# Reshaping a two-helix minibinder against a hemerythrin family protein

The surface covered by this minibinder was a largely helical face of a hemerythrin family protein from Rhodospirillales. Methionine, threonine and aromatic side chains lined its middle, charged residues bordered it, and a loop carrying a leucine and a glutamate closed one end. Every structure and outcome here was computed rather than measured, with each change judged from the predicted interface.

Target sequence: MDPVVWQESWSVGNDSLDDDHKRLVSIINRVSDSMSDGQDPVWLLNDLKSYAKYHFDREEALMEAAEIEGLVEHKETHRMFVEWLTTLQATINLPEARFILLEAANEYLRDWLGRHILGTDMQYKGRI

Starting binder: QSEREERRRAIAILERSIARLRASRRRIEAESGPDDEYAPSMIEMMDRQISTLEQALDILRRAQ

Structure prediction before any mutation:
């Protein structure tokens, strides 16, 4: 399975947030690799959730200080992502559902960051 | 016995998460206009999340 590769077109014009996004790409690729190799991704999902929360808090604070429109919707996107990961973590140890949840996580995570950046974060590019 | 409790807890978690996702989906759809370029992608991703959780929920309910 090909890794998610950082694209320069994904830059939001803020070096710190771009570094956060690069780190999220790295963690998502490690989760995907672990699932493909049949290894247990639980630690990586914990790392992803923790880093995503750290990144979202910083991003939201910058958006709020700059009075960026659409902050409420942006926060909702972040909340739904964290809730999805929390649901996955709470249910992934049940053997009956494990395969379905892992397959969905792999598919979803690979698409999520790029779609979020291009669909949502570009609205604040150059303003934070 | 412990396994049955874990399954019941997981079922409840899935039910709550699906309900919250559906409520959010309804809100986004109701508040978006025909020119909203952002909402269709978000709704598509939410529908994928809901479908996956519903499949897991069905599996766990049948295992009871």

The binder's first helix ran from the target's Leu94 past Thr87 to Glu76, while its second crossed Trp84, Tyr108 and Trp112. Below, residues numbered up to 64 are the binder's, and higher numbers are the target's. Each step began from the best design so far, called the current lead.

## Step 1: p.Ile59Val/p.Ala63Arg

The pair p.Ile59Val/p.Ala63Arg ranked about level with the starting design, which remained the current lead. The shorter Val59 still lay against the target's Glu96 and Ile100. Ala63 had touched Glu96, but Arg63 found no lasting partner despite its complementary charge.

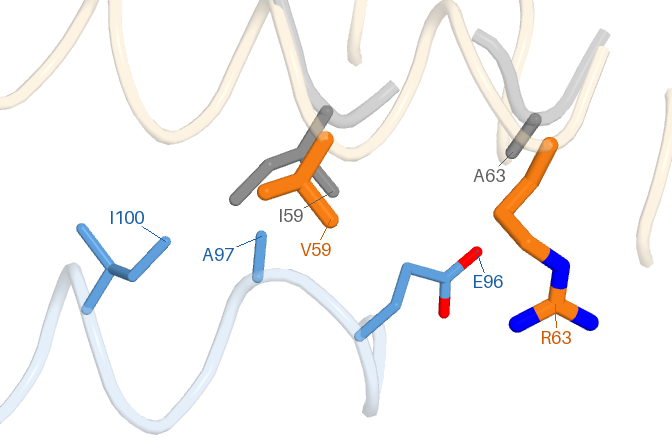
The p.Ile59Val/p.Ala63Arg changes beside target Glu96, Ala97 and Ile100, with old side chains gray, new ones orange and target residues blue. Only one of the repeated predictions is pictured each time, with dashes for its possible hydrogen bonds; the text goes by what most predictions agree on, which may be fewer bonds.

## Step 2: p.Ile13Thr

The change p.Ile13Thr was favored by the calculation and entered the current lead. In the first helix, Ile13 had rested on the target's Ala90, whereas Thr13 met Thr87 and Thr91. A smaller, partly polar side chain may have suited those threonines, although contacts also shifted elsewhere: Glu6 reached Leu94, and Arg27 lost its salt bridge to Glu76.

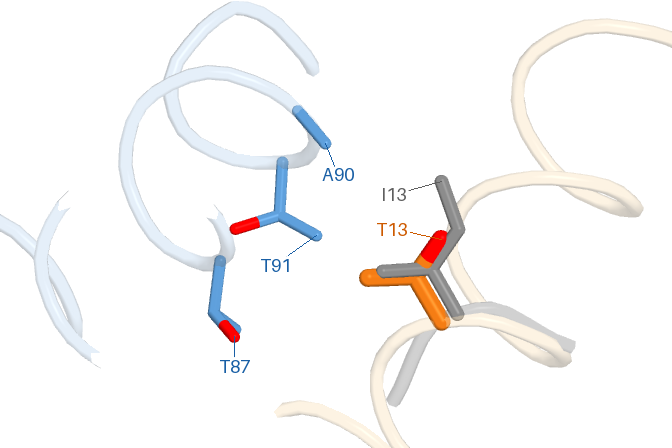
The p.Ile13Thr change with target Thr87, Ala90 and Thr91.

## Step 3: p.Glu44Ala

With p.Glu44Ala, the modelled interaction was essentially unchanged, and the current lead stood. Alanine removed a salt bridge from the second helix to the target's Arg115 and offered nothing in return. That pair apparently contributed little, as is common when water competes for both charges.

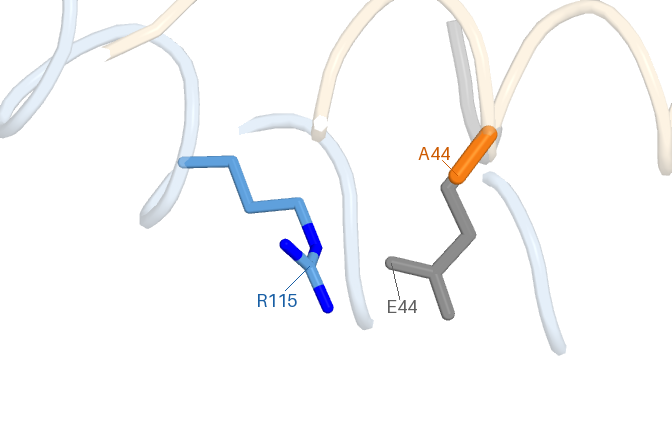
The p.Glu44Ala change opposite target Arg115.

## Step 4: p.Leu53Phe/p.Ile59Ala

Together, p.Leu53Phe/p.Ile59Ala were predicted to boost binding, and both were carried forward. Leu53 had contacted the target's Trp84; the larger phenylalanine also reached Thr87 and Leu101, plausibly filling the space between them. Ala59 stayed against Glu96. Elsewhere, Gln49 gained a hydrogen bond to Tyr108, and Arg27 recovered its salt bridge. Neither change was tested alone, so the credit could not be divided.

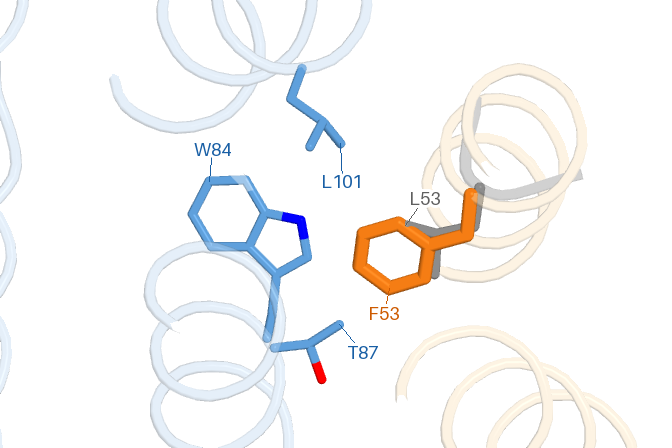
The p.Leu53Phe change among target Trp84, Thr87 and Leu101.

## Step 5: p.Ala10Val/p.Phe53Ile

The variant p.Ala10Val/p.Phe53Ile ranked far worse and was discarded. Val10 kept alanine's contacts with the target's Thr91 and Leu94, while Ile53 retained Trp84 but lost Thr87 and Leu101. Both new side chains branch close to the backbone, which helices accommodate less readily. Either that shape or the lost packing could have mattered.

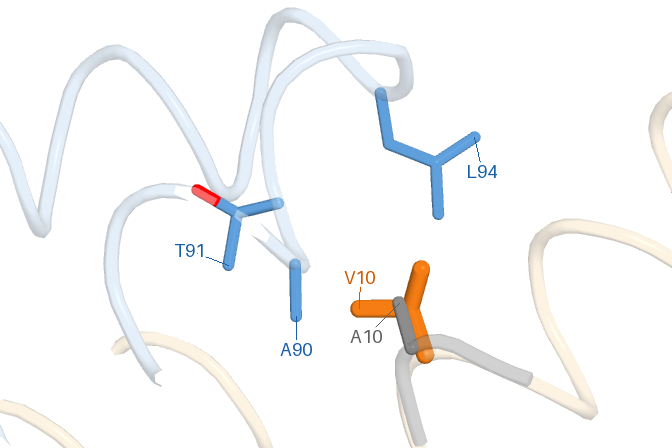
The p.Ala10Val change near target Ala90, Thr91 and Leu94.

## Step 6: p.Met42Ile/p.Met46Gln

The calculation was indifferent to p.Met42Ile/p.Met46Gln, so both methionines stayed. In the second helix, Ile42 held the contact with the target's Thr77 and added Met80, while Gln46 lay on Met80 as its predecessor had. This patch seemed to accept different shapes and some polarity.

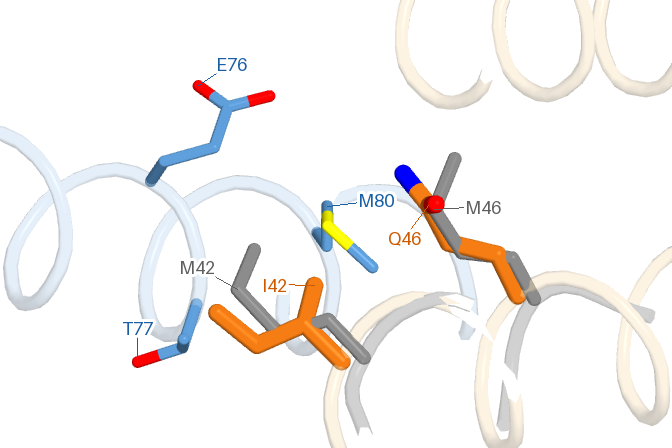
The p.Met42Ile/p.Met46Gln changes with target Glu76, Thr77 and Met80.

## Step 7: p.Glu44Gln/p.Phe53Ile

In silico, p.Glu44Gln/p.Phe53Ile roughly matched the current lead and was not adopted. Gln44 replaced the salt bridge to the target's Arg115 with a hydrogen bond, and Ile53 again touched only Trp84. Because losing the ring was tolerated here, suspicion for the drop in step 5 shifted toward Val10, alone or combined with Ile53.

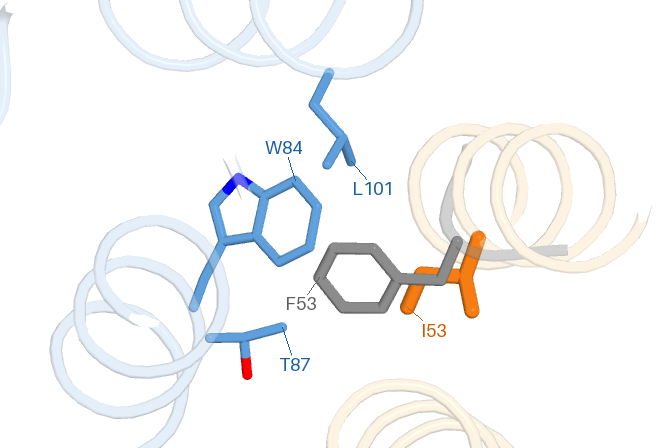
The p.Phe53Ile change beside target Trp84, Thr87 and Leu101.

## Step 8: p.Glu6Asp/p.Ala56Leu

Predicted binding held steady with p.Glu6Asp/p.Ala56Leu, and neither change was kept. Leu56 extended alanine's contact with the target's Leu101 to Ala97 and Ile100. However, the shorter Asp6 only grazed Leu94, and Ala10 came away from Thr91 and Leu94. Gains on one helix may have offset losses on the other.

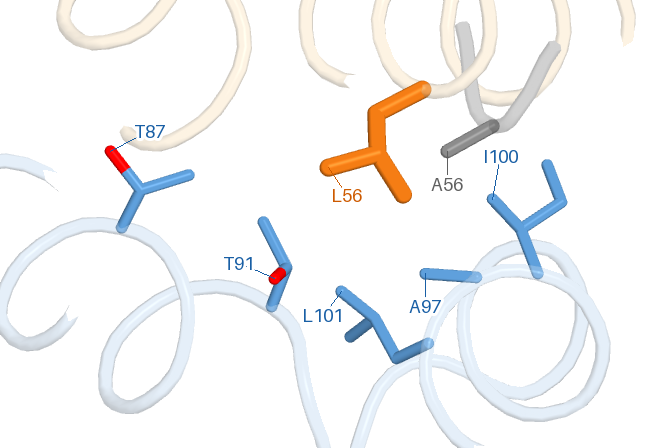
The p.Ala56Leu change with target Thr87, Thr91, Ala97, Ile100 and Leu101.

## Step 9: p.Ala10Tyr/p.Ser17Gly

The combination p.Ala10Tyr/p.Ser17Gly outperformed the current lead in silico and replaced it. Tyr10 offered the target's Thr91 and Leu94 a much broader surface than alanine had. Gly17 gave up serine's hydrogen bond to Thr87 and nearly all contact with it. The ring may have improved packing, or glycine may have let the helix settle differently; this step could not separate the two.

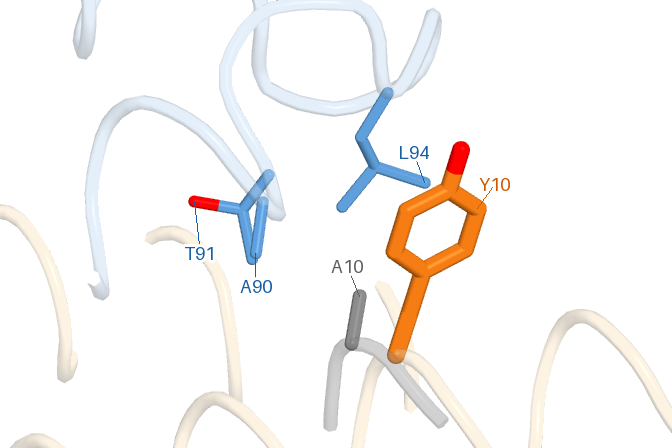
The p.Ala10Tyr change beside target Ala90, Thr91 and Leu94.

## Step 10: p.Ser24Asp

The change p.Ser24Asp was predicted to diminish binding, so serine remained. Its hydroxyl had formed a hydrogen bond with the target's Glu76. Aspartate lost that bond and placed a negative charge near both Glu76 and Glu83, a cost that probably outweighed its new salt bridge with Arg79.

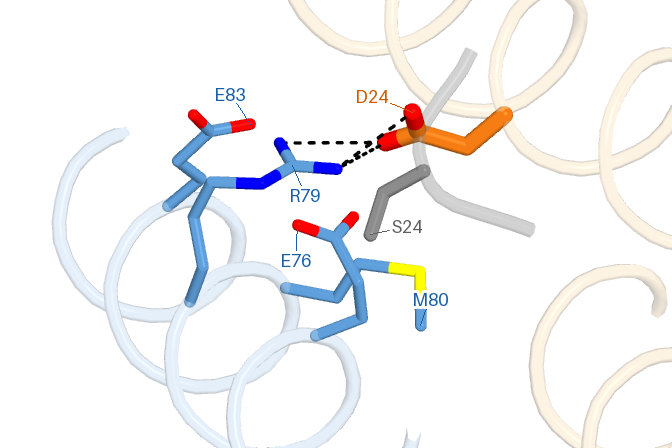
The p.Ser24Asp change among target Glu76, Arg79, Met80 and Glu83.

## Step 11: p.Tyr10Phe

With p.Tyr10Phe, the modelled interaction became far weaker, and the change was dropped. Tyr10 had lain against the target's Thr91 and Leu94, but the variant could not be placed reliably on the target. Since only a hydroxyl was removed, that group appeared important, although the current lead's packing contacts did not reveal why.

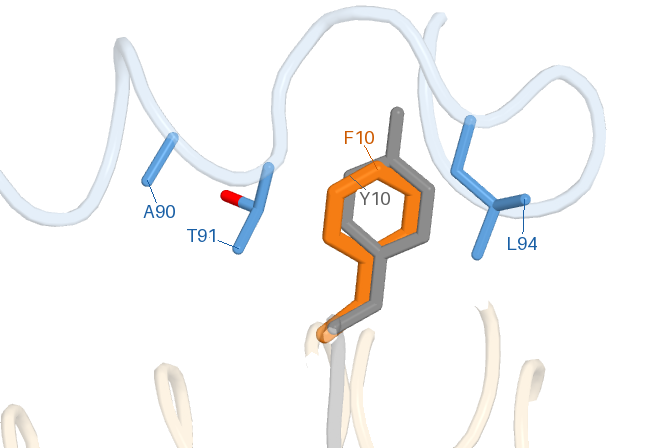
The p.Tyr10Phe change with target Ala90, Thr91 and Leu94.

## Step 12: p.Ile28Val

The change p.Ile28Val left the ranking about where it was, and Ile28 was retained. Late in the first helix, valine preserved the contact with the target's Glu76 and also touched Glu73. Isoleucine's extra carbon seemed dispensable at this edge.

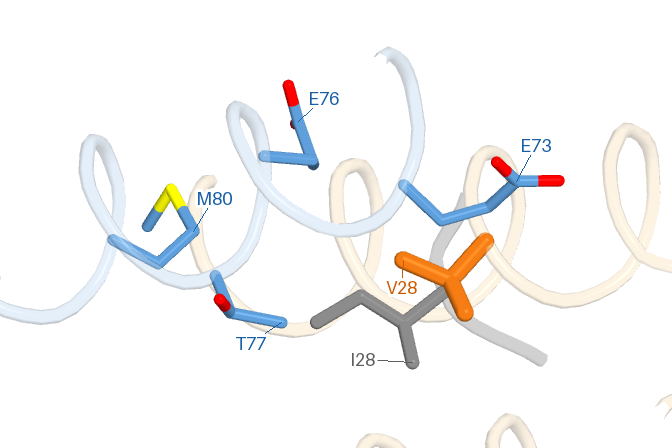
The p.Ile28Val change near target Glu73, Glu76, Thr77 and Met80.

## Step 13: p.Arg7Gln/p.Met45Arg

The pair p.Arg7Gln/p.Met45Arg was strongly disfavored by the calculation and set aside. Arg7 had formed a salt bridge with the target's Glu96, and Met45 had nestled against Trp112 and Arg115. No trustworthy arrangement emerged for the variant. Removing the charge pair and bringing a positive charge toward Arg115 were both plausible causes, but neither was isolated.

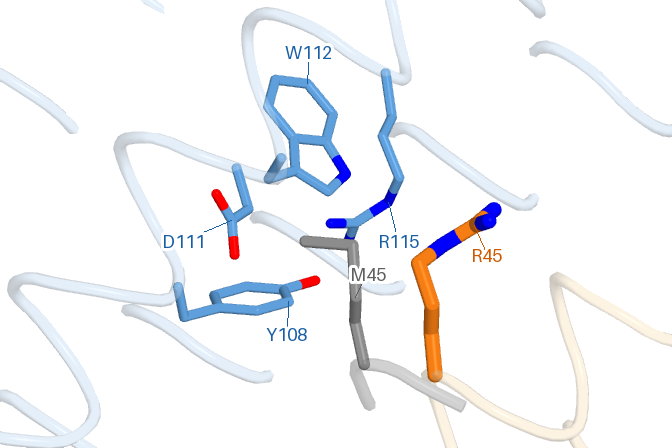
The p.Met45Arg change with target Tyr108, Asp111, Trp112 and Arg115.

## Step 14: p.Ser24Met/p.Gln49Pro

The variant p.Ser24Met/p.Gln49Pro underperformed in silico and went no further. Met24 exchanged the hydrogen bond to the target's Glu76 for packing along Arg79, Met80 and Glu83. Pro49 still touched Trp84 and Tyr108, but proline lacks the backbone hydrogen that a helix normally uses. The lost bond, a strained second helix, or both could have been responsible.

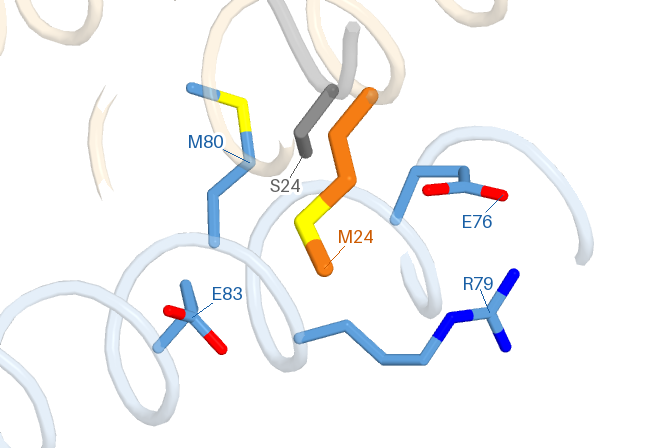
The p.Ser24Met change beside target Glu76, Arg79, Met80 and Glu83.

## Step 15: p.Ala59Gly

The change p.Ala59Gly ranked far below the current lead and was rejected. Ala59 had only brushed the target's Glu96, yet the glycine variant's position on the target became uncertain. Direct contacts did not explain this. Isoleucine, valine and alanine had all been accommodated here, so glycine's flexibility may have loosened the end of the second helix.

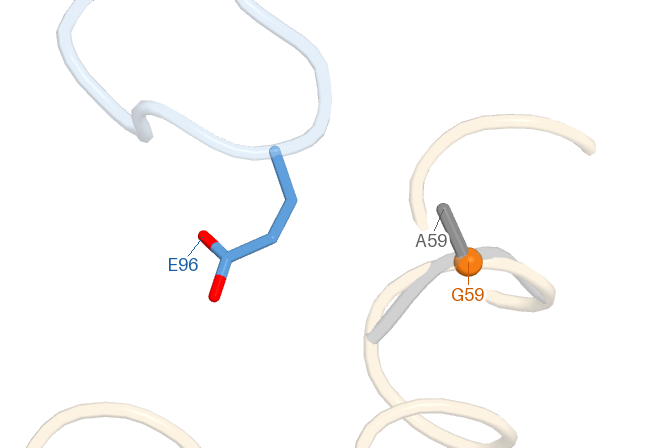
The p.Ala59Gly change near target Glu96, with the variant overlaid on the earlier design's pose.

## Step 16: p.Arg20His

The change p.Arg20His was predicted to diminish binding sharply, and arginine stayed. In the current lead, Arg20 made only marginal contact from the first helix to the target's Glu83, and histidine made no consistent contact at all. Losing a positive charge near an acidic patch may have mattered, but the contacts did not account for so large a drop.

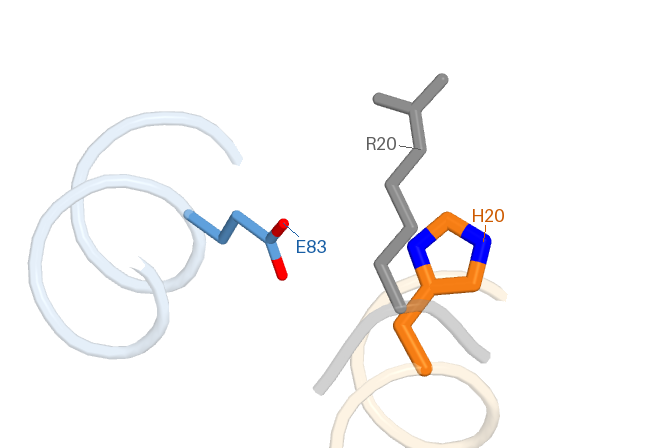
The p.Arg20His change opposite target Glu83.

## Step 17: p.Arg48Lys

With p.Arg48Lys, the modelled interaction grew stronger, and the variant became the current lead. Arg48, in the second helix, had scarcely reached the target's Glu107. Lys48 instead lay against Tyr108, although its charge sat near Arg115. Fitting the slimmer side chain against the aromatic ring may have outweighed that repulsion.

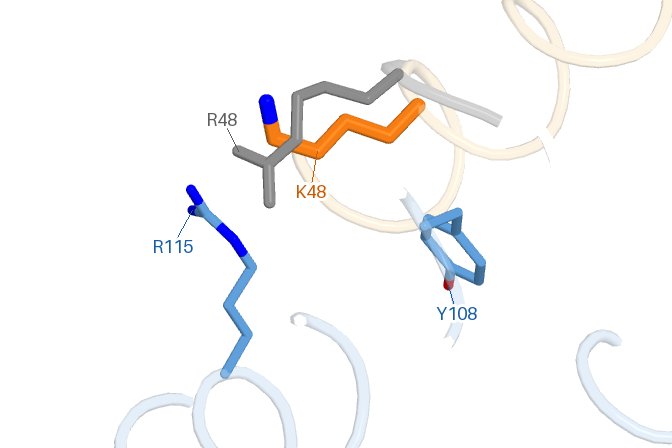
The p.Arg48Lys change with target Tyr108 and Arg115, the old binder overlaid on the new pose.

## Step 18: p.Arg20Tyr

The change p.Arg20Tyr ranked worse and was not retained. In the current lead, Arg20 now formed a salt bridge with the target's Glu83, which tyrosine replaced with simple packing. Farther along the helix, Tyr10 lost contact with Asn93 and Pro95, including a hydrogen bond to the Asn93 backbone. Together with the histidine result, this suggested a preference for a long, positive side chain at position 20.

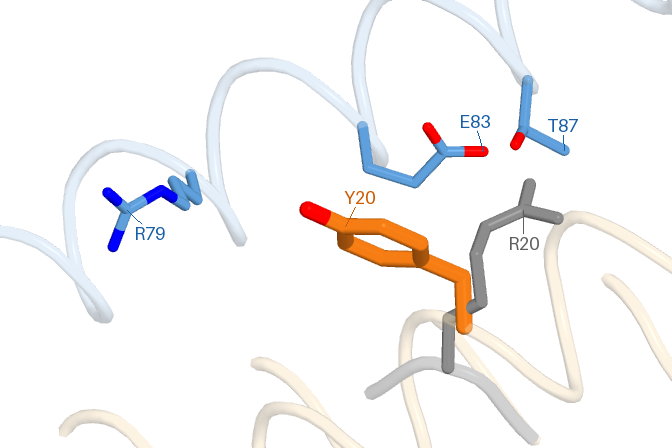
The p.Arg20Tyr change beside target Arg79, Glu83 and Thr87.

## The resulting design

The best design came from step 17 and carried p.Ala10Tyr/p.Ile13Thr/p.Ser17Gly/p.Arg48Lys/p.Leu53Phe/p.Ile59Ala. It ranked far better than the start, and its interface was predicted with confidence.

Final binder: QSEREERRRYIATLERGIARLRASRRRIEAESGPDDEYAPSMIEMMDKQISTFEQALDALRRAQ

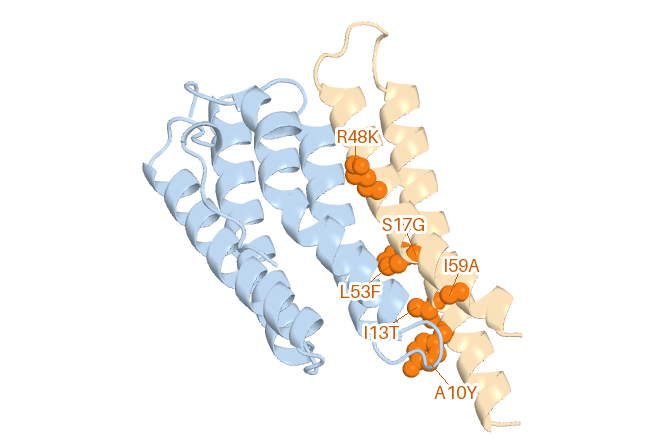
The final complex, with the target pale blue, the binder pale orange and side chains that differ from the start as orange spheres.

## What this target wants from a binder

On the first helix, the predictions favored tyrosine at binder position 10, against the target's Thr91 and the loop from Asn93 to Pro95. Its hydrogen bond to the Asn93 backbone in the final model offered a possible reason why phenylalanine could not substitute. They also favored threonine at 13 beside Thr91, arginine at 20 facing Glu83, and a small, neutral hydrogen-bonding residue at 24 next to Glu76.

On the second helix, the favored design covered the target's aromatic residues: Phe53 on Trp84, Gln49 on Trp84 and Tyr108, Lys48 on Tyr108, and Met45 on Trp112. Of these, only lysine's predicted benefit was isolated, and isoleucine at 53 was tolerated in one pairing. Positions 28, 42, 44 and 46 appeared more forgiving.

The calculations argued against an acid at 24, histidine or tyrosine at 20, phenylalanine at 10 and glycine at 59. With less certainty, because the changes came in pairs, they also discouraged valine at 10, methionine at 24, proline at 49, arginine at 45 and removal of the salt bridge between binder Arg7 and target Glu96.